Variants of a minibinder against a DUF1877 domain-containing protein

The surface covered by the binder centred on the N-terminus of the target, a DUF1877 domain-containing protein from Streptomycetaceae. It took in a hydrophobic patch of strands and a stretch of helix and loop bearing aromatic and charged side chains. The 85-residue minibinder met it mainly with helices 1, 4 and 5. All structures and binding changes here were computed, and none was measured.

Target sequence: MSLNVDTFIYEANGKWTLLEDPDDDYNKTRAGFESARQKLWGSAAVQALGAHFFPRLDGDNLQVEPGEIDDFLAECGAIRPHLDQLGEVSGYGTEYVTKCFNNIVAASVRAKAEGGGVIVW

Starting binder: NPGSPEPELEDYFTGFDKVFSAKAFADLRENDPEFQGLQAENLAIKANAAKDPEKALKQVMDVDTRLKVLLWDRGYKNFRKYLNQ

This is the structural model for those sequences.
Amino acid sequence: MSLNVDTFIYEANGKWTLLEDPDDDYNKTRAGFESARQKLWGSAAVQALGAHFFPRLDGDNLQVEPGEIDDFLAECGAIRPHLDQLGEVSGYGTEYVTKCFNNIVAASVRAKAEGGGVIVW
Amino acid sequence: NPGSPEPELEDYFTGFDKVFSAKAFADLRENDPEFQGLQAENLAIKANAAKDPEKALKQVMDVDTRLKVLLWDRGYKNFRKYLNQ
Repeated sequence: MSLNVDTFIYEANGKWTLLEDPDDDYNKTRAGFESARQKLWGSAAVQALGAHFFPRLDGDNLQVEPGEIDDFLAECGAIRPHLDQLGEVSGYGTEYVTKCFNNIVAASVRAKAEGGGVIVW
Repeated sequence: NPGSPEPELEDYFTGFDKVFSAKAFADLRENDPEFQGLQAENLAIKANAAKDPEKALKQVMDVDTRLKVLLWDRGYKNFRKYLNQ
């Protein structure tokens, strides 16, 4: 299995529903290999940037609630300038890390627009 | 080691049986028709993967997402924790 990122919304009954990808392009849902949990998102490098959302992926799902999206996007903003470094230390390279990161940001921007949340799993 | 490839196609197929081998998931496999349907879809995709690996990749990712939704709906939040039981 590999990590996916999805946007979700809560329904009135408290259940959640995944929003479909408008392009039906699964390449927009990739958030990394399973090893990215330790090598990238839960890495010492990401934690040293002050991240507290992304490191949850080392051992858990990352569920960002609707009320947390602005804080999560701020954390994405703190990580974004360091993608070259993260590509190097993870061993995945800048292009791969940037693509997975941009997929997570795109899902989070959609979540903000829809009043929903994000799950990486 | 930098640039070491992760076998992307192996990740898609090799993780499925591990997820379903846990004691909690064995009960779903025996008693849940929706779970059984997803397992059958995954096996069919694996059987034909060499014919069109790019299509098989897309299909497995869809099945994997639907499995995650099912596990969430059945109360198995943070389903990775259940893999180690």

Each mutant was made from the running best, initially this starting binder, and compared with it. Residues belong to the binder unless marked as the target's.

1. Glu8Trp/Lys68His sent predicted binding sharply upward. In helix 1, Glu8 had lain against target Arg30 and Phe33, forming a salt bridge with the arginine. Tryptophan gave up that bridge but spread its ring further, onto target Ser2, Gly32 and Tyr96. In helix 4, His68 lost the lysine's hydrogen bonds to target Ser2 and Asn4, while still resting on target Trp121 and bonding to its backbone. Wider nonpolar coverage may have helped, as may burying less charge, but the swaps could not be separated. Both were carried forward.

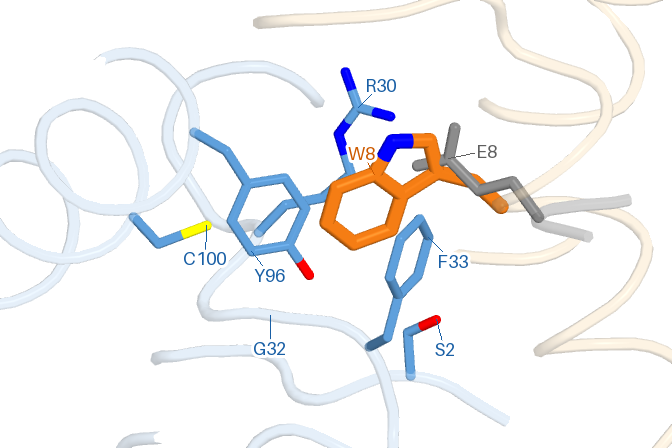
Glu8Trp beside target Ser2, Arg30, Phe33 and Tyr96, with the old side chain gray, the new one orange and target residues blue. Only one of the repeated predictions is pictured each time, with dashes for its possible hydrogen bonds; the text counts only contacts that most of the models share.

2. Swapping in Asn1Asp/Tyr12Asp left a far weaker predicted binder. Tyr12, in helix 1, had paired its backbone with target Met1, leaned on target Ser2 and hydrogen-bonded to target Asn4. The mutant docked differently, with Asp12 touching only target Phe33, and the terminal Asp1 lost the asparagine's contact with target Arg30. A short carboxylate was probably a poor substitute for a ring that spanned the target's first residues.

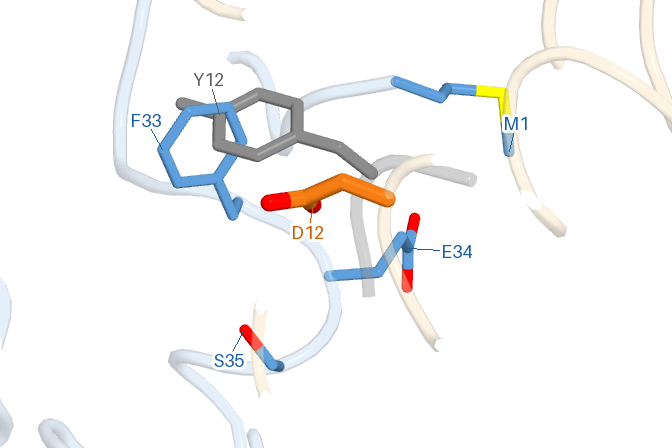
Tyr12Asp near target Met1, Phe33 and Glu34, with the old binder laid onto the new pose.

3. The predicted effect of Glu54Ile/Arg80His was unfavorable for binding. Ile54, in helix 4, could not replace the glutamate's hydrogen bond to target Tyr26, and the salt bridge from nearby Lys58 to target Asp24 also went. In helix 5, Arg80 had reached target Met1 and Trp121 and paired its charge with target Glu34, despite lying near the positive target Arg37. Histidine hydrogen-bonded to that arginine but reached none of the others, so any relief from repulsion was apparently outweighed.

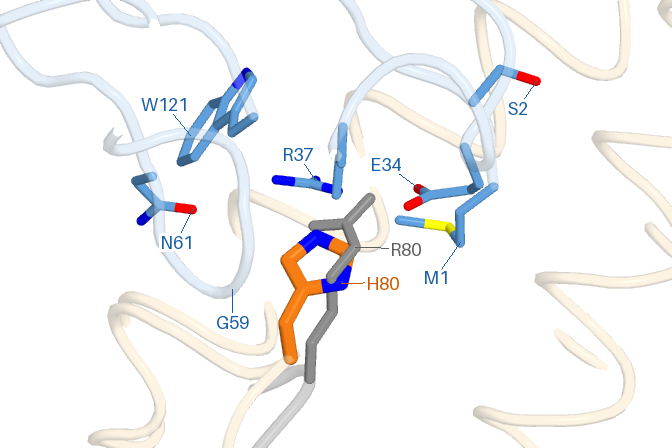
Arg80His among target Met1, Glu34, Arg37 and Trp121.

4. Following Asp11Arg/Phe16Trp, the binder was predicted to hold the target far less tightly. Asp11 had tied helix 1 down through hydrogen bonds to target Ser2 and the backbones of target Met1 and Glu34. In a changed pose, Arg11 instead formed a salt bridge with target Glu34 and came close to the like charge of target Arg37. Trp16 touched target Met1, as phenylalanine had. The long cation probably did not fit the aspartate's polar niche, though the larger ring may have contributed.

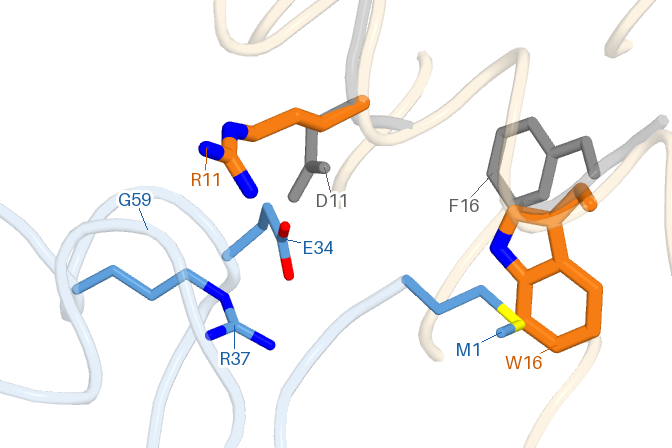
Asp11Arg/Phe16Trp near target Met1, Glu34 and Arg37, with the old binder superposed on the new pose.

5. Next to the running best, the Trp8Gln/Phe16Leu mutant bound better in the model. Gln8 covered less surface than tryptophan, but stayed against target Arg30 and Phe33 and added a hydrogen bond to the arginine, as did Tyr12. Leu16, further along helix 1, maintained the contact with target Met1. A well-placed polar group may have been worth more than bulk, or leucine may have fitted the methionine better. This mutant became the running best, with His68 retained.

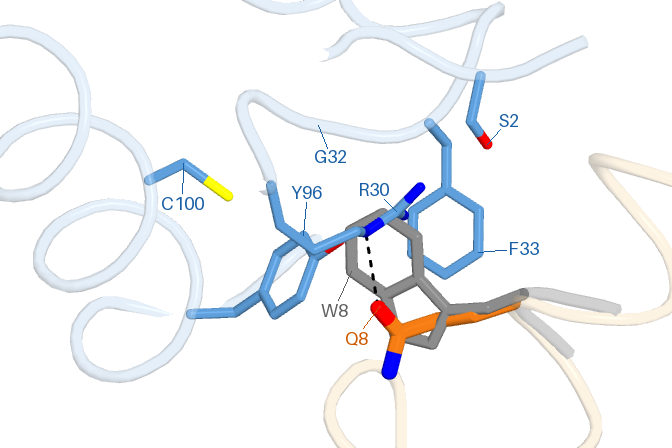
Trp8Gln beside target Ser2, Arg30, Phe33 and Tyr96.

6. Val19Tyr/Glu54Met moved predicted binding downward. Tyr19, in helix 1, met target Met1 as valine had, but Tyr12 lost its backbone bond to that methionine and Phe79 lost contact with it, suggesting crowding. Met54 lay against target Tyr26 without the glutamate's hydrogen bond, the same bond that isoleucine had forfeited.

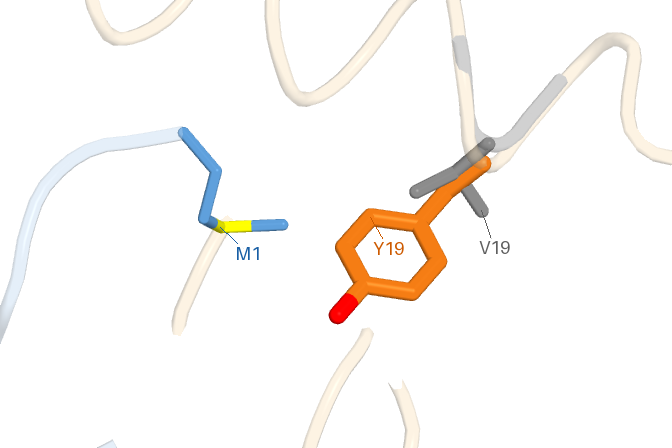
Val19Tyr next to target Met1.

7. Swapping in Leu16Gly/His68Lys gave a much weaker predicted binder. Leu16 had contacted target Met1, and His68 target Trp121, but the mutant could not be placed reliably, so its contacts offered no explanation. Glycine removes a hydrophobic side chain and tends to destabilize helices, which may have mattered alongside the return to lysine.

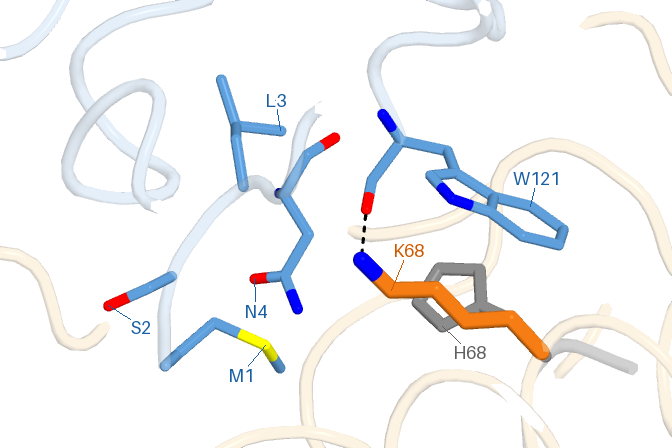
His68Lys with target Met1, Ser2, Asn4 and Trp121.

8. The computed effect of Gly15Val/Trp72Ile was strongly unfavorable for binding. Gly15, in helix 1, had only grazed target Met1, whereas valine pressed against both it and target Glu34. In helix 4, Ile72 still met target Trp16 and Trp121, but without an aromatic face. Tyr12 also ceased to rest on target Arg30. Added bulk in a close approach and lost bulk over the tryptophans were both plausible causes.

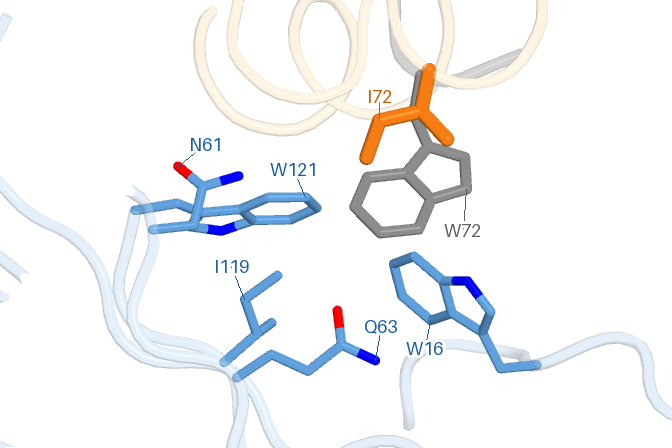
Trp72Ile among target Trp16, Gln63, Ile119 and Trp121.

9. Following Asp11Asn/Met61Leu, the binder was expected to bind much less tightly. Asn11 preserved most of the aspartate's contacts, but its side chain bonded to the backbone of target Met1 rather than target Glu34. Met61, in helix 4, had stretched across target Tyr26, Thr29 and Arg30, while branched leucine reached only the tyrosine. Though both swaps looked conservative, the carboxylate, the methionine's reach or both seemed to matter.

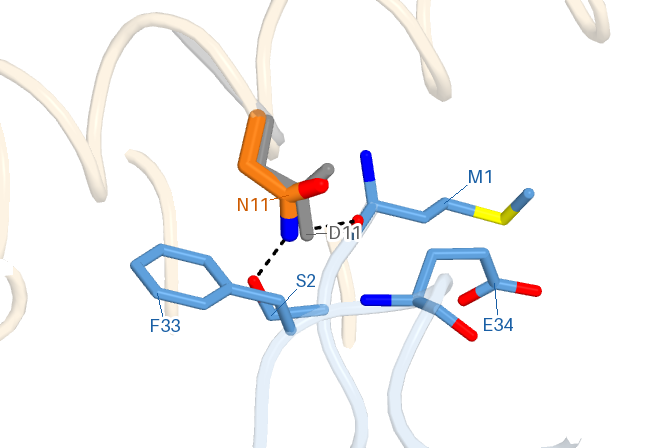
Asp11Asn beside target Met1, Ser2, Phe33 and Glu34.

10. Next to the running best, Asp64Ile/Asn78Tyr was predicted to bind far worse. Ile64, in helix 4, remained against target Met1, but Tyr12 lost hydrogen bonds to that residue and target Arg30. In the loop before helix 5, Asn78 had bonded to target Asp60. Tyrosine engaged target Asp24 and Tyr26 instead, a different patch, and these new contacts apparently did not repay the disturbed polar network.

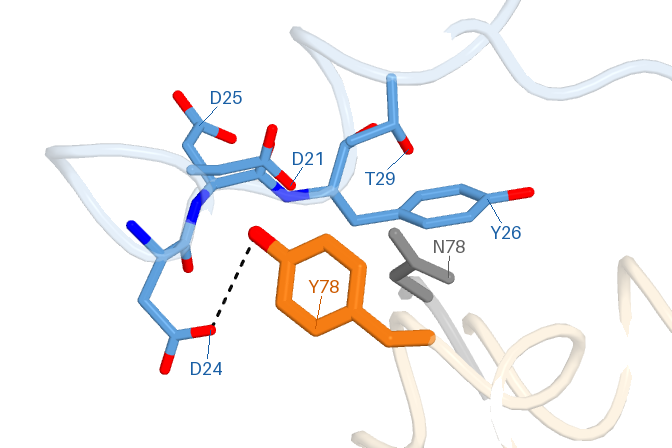
Asn78Tyr near target Asp24, Tyr26 and Thr29, with the old binder laid onto the new pose.

11. Pro7Leu/Trp72Val shifted predicted binding downward. Leu7, in helix 1, touched target Phe33 just as proline had, and Val72 stayed on target Trp16 and Trp121, while Arg80 lay less closely against target Glu34. So little changed that the contacts hardly explained the result, although valine presumably covered less of the target's tryptophans.

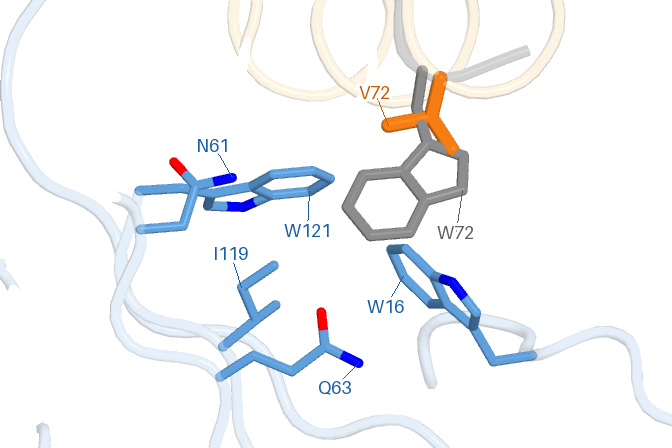
Trp72Val among target Trp16, Gln63, Ile119 and Trp121.

12. Swapping in Gln8Trp/His68Leu left the binder far weaker in the model. The pose changed, and Trp8 sat among target Phe33, Tyr92 and Tyr96, without the glutamine's bond to target Arg30. Leu68 left target Trp121 for target Met1. Since tryptophan had served at position 8 in an earlier running best, suspicion fell more on leucine, whose side chain cannot hydrogen-bond to the target's backbone.

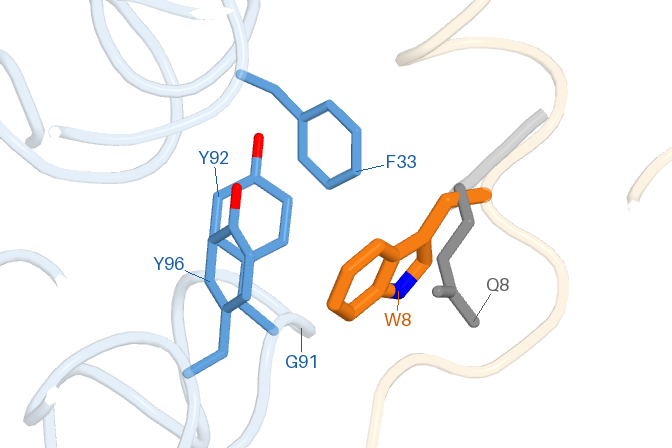
Gln8Trp near target Phe33, Tyr92 and Tyr96, with the old binder superposed on the new pose.

13. The predicted effect of Asp11Asn/Arg80Val was very unfavorable for binding. Both original residues had engaged target Met1 and Glu34. The binder now shifted, with Asn11 bonding to target Glu114 and Val80 touching target Asp70, while Pro2 and Pro7 came off target Phe33. Removing both charged side chains probably left too little to hold the original register.

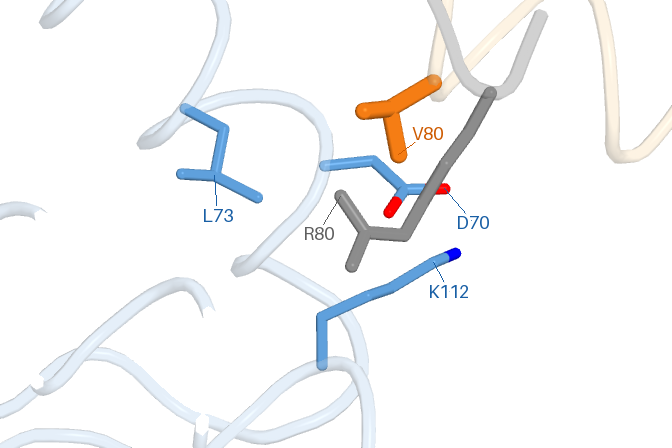
Arg80Val near target Asp70, Leu73 and Lys112, with the old binder laid onto the new pose.

14. Following Asp11Ala/His68Ile, modelled binding was far less tight. Ala11 retained the backbone pairing with target Met1 and the contact with target Phe33, but lost the bonds to target Ser2 and Glu34. Ile68 lay against target Met1 and Trp121 without bonding to either. Both positions thus stayed in contact, suggesting that nonpolar contact could not replace their side-chain hydrogen bonds.

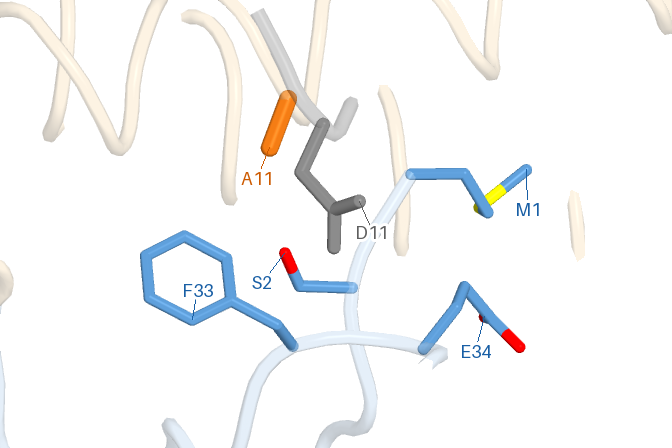
Asp11Ala beside target Met1, Ser2, Phe33 and Glu34.

15. Next to the running best, Gln39Met/His68Lys was computed to bind much worse. Position 39, in helix 3, had no lasting contact with the target before or after. Lys68 bonded to the backbones of target Ser2 and Trp121, yet Gln8 let go of target Arg30, which paired with Glu6 instead. Lysine was the likelier cause, perhaps because its charge was costly to bury, although an effect of Met39 on the binder's fold could not be excluded.

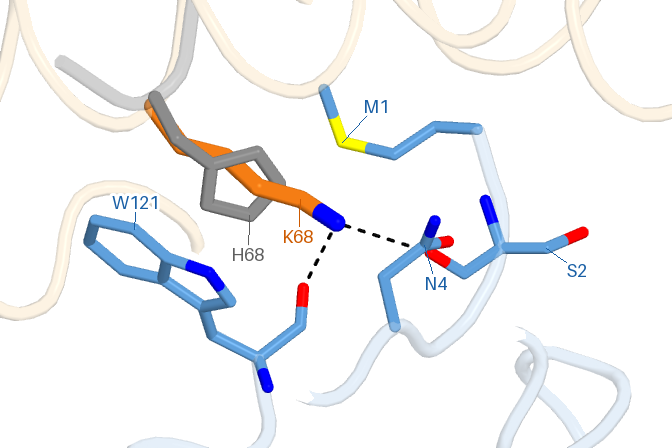
His68Lys among target Met1, Ser2, Asn4 and Trp121.

16. Gly15Ile/Trp72Asn took predicted binding steeply downward. Ile15 pressed on target Met1, which glycine had only brushed, and that methionine lost its backbone bond with Tyr12 and its contact with Arg80. Small, polar Asn72 scarcely reached target Trp16 and no longer met target Trp121. Crowding at one site and an uncovered hydrophobic patch at the other may both have counted.

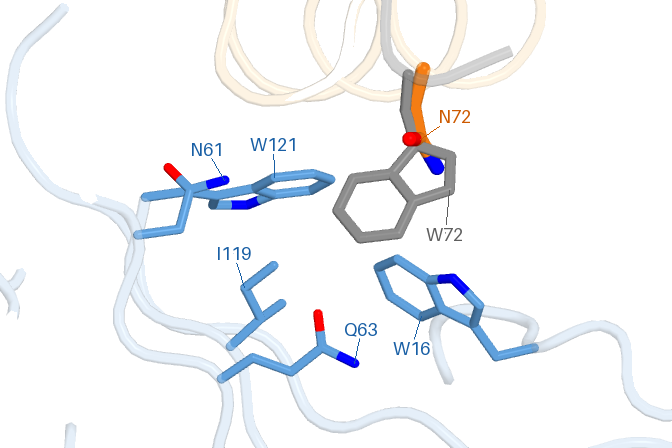
Trp72Asn among target Trp16, Gln63, Ile119 and Trp121.

17. Swapping in Asp64Phe/Trp72Phe produced a far weaker predicted binder. Phe64 extended beyond target Met1 onto target Ser2 and Asn4, which Tyr12 also used, and the tyrosine lost its bonds to target Met1 and Arg30. New hydrogen bonds from Gln8 and Met61 did not compensate. Phe72 still met target Trp16 and Trp121, so intrusion at position 64 was a plausible cause, though the smaller ring may also have cost something.

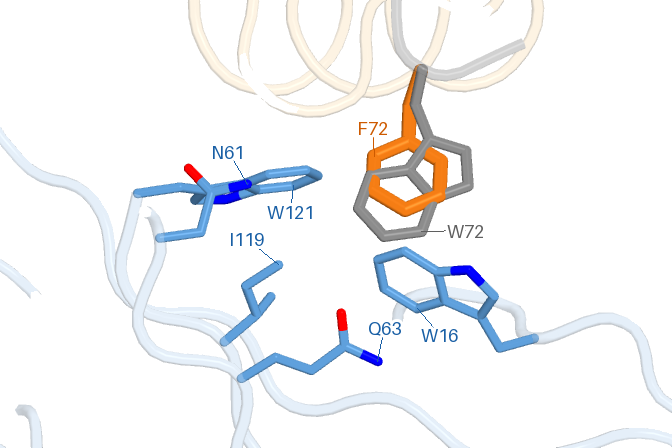
Trp72Phe among target Trp16, Gln63, Ile119 and Trp121.

18. The modelled effect of Pro2Ile/Asp11Val was strongly unfavorable for binding. Pro2, in the opening loop, had rested on target Phe33 and Tyr96, and Asp11 had bonded to target Met1, Ser2 and Glu34. No dependable pose emerged, so the new contacts were unknown. Valine's lack of a carboxylate was a possible reason, consistent with the other swaps at position 11.

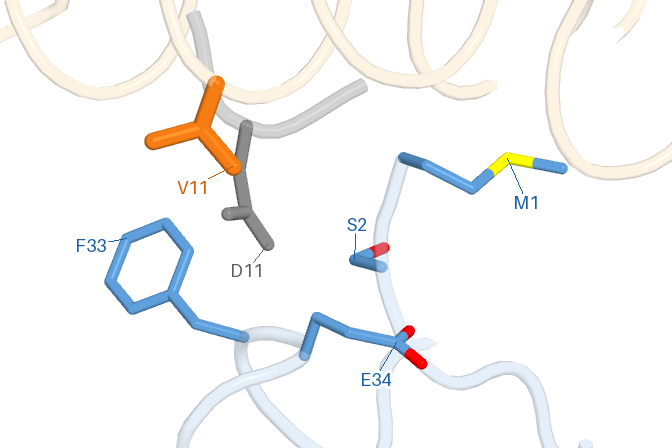
Asp11Val with target Met1, Ser2, Phe33 and Glu34.

The best design overall was mutant 5, which differed from the start by Glu8Gln/Phe16Leu/Lys68His. It was predicted to bind far better than the start, through a confidently modelled interface.

Final binder: NPGSPEPQLEDYFTGLDKVFSAKAFADLRENDPEFQGLQAENLAIKANAAKDPEKALKQVMDVDTRLHVLLWDRGYKNFRKYLNQ

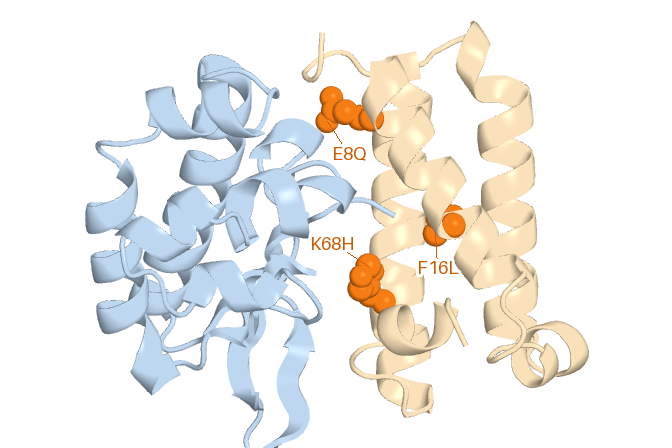
The final complex, with the target pale blue, the binder pale orange and the side chains that differ from the start as orange spheres.

Because swaps always came in pairs, the preferences of single positions remained inferences. The predictions favored a binder that enclosed the target's N-terminus without crowding it. Asp11 and Tyr12 supplied hydrogen bonds, Leu16, Val19 and Phe79 surrounded target Met1, and Gly15 and Asp64 left it room. Over the strands, they favored histidine at 68 to bond to the backbone of target Trp121, and a broad tryptophan at 72 to cover that residue and target Trp16.

Around this core, the predictions favored glutamine at 8 for target Arg30, glutamate at 54 and a long methionine at 61 for target Tyr26, asparagine at 78 for target Asp60, and arginine at 80 for target Glu34. They argued against losing the carboxylate at 11, adding bulk at 15, 19 or 64, placing lysine or an aliphatic residue at 68, and shrinking the side chain at 72.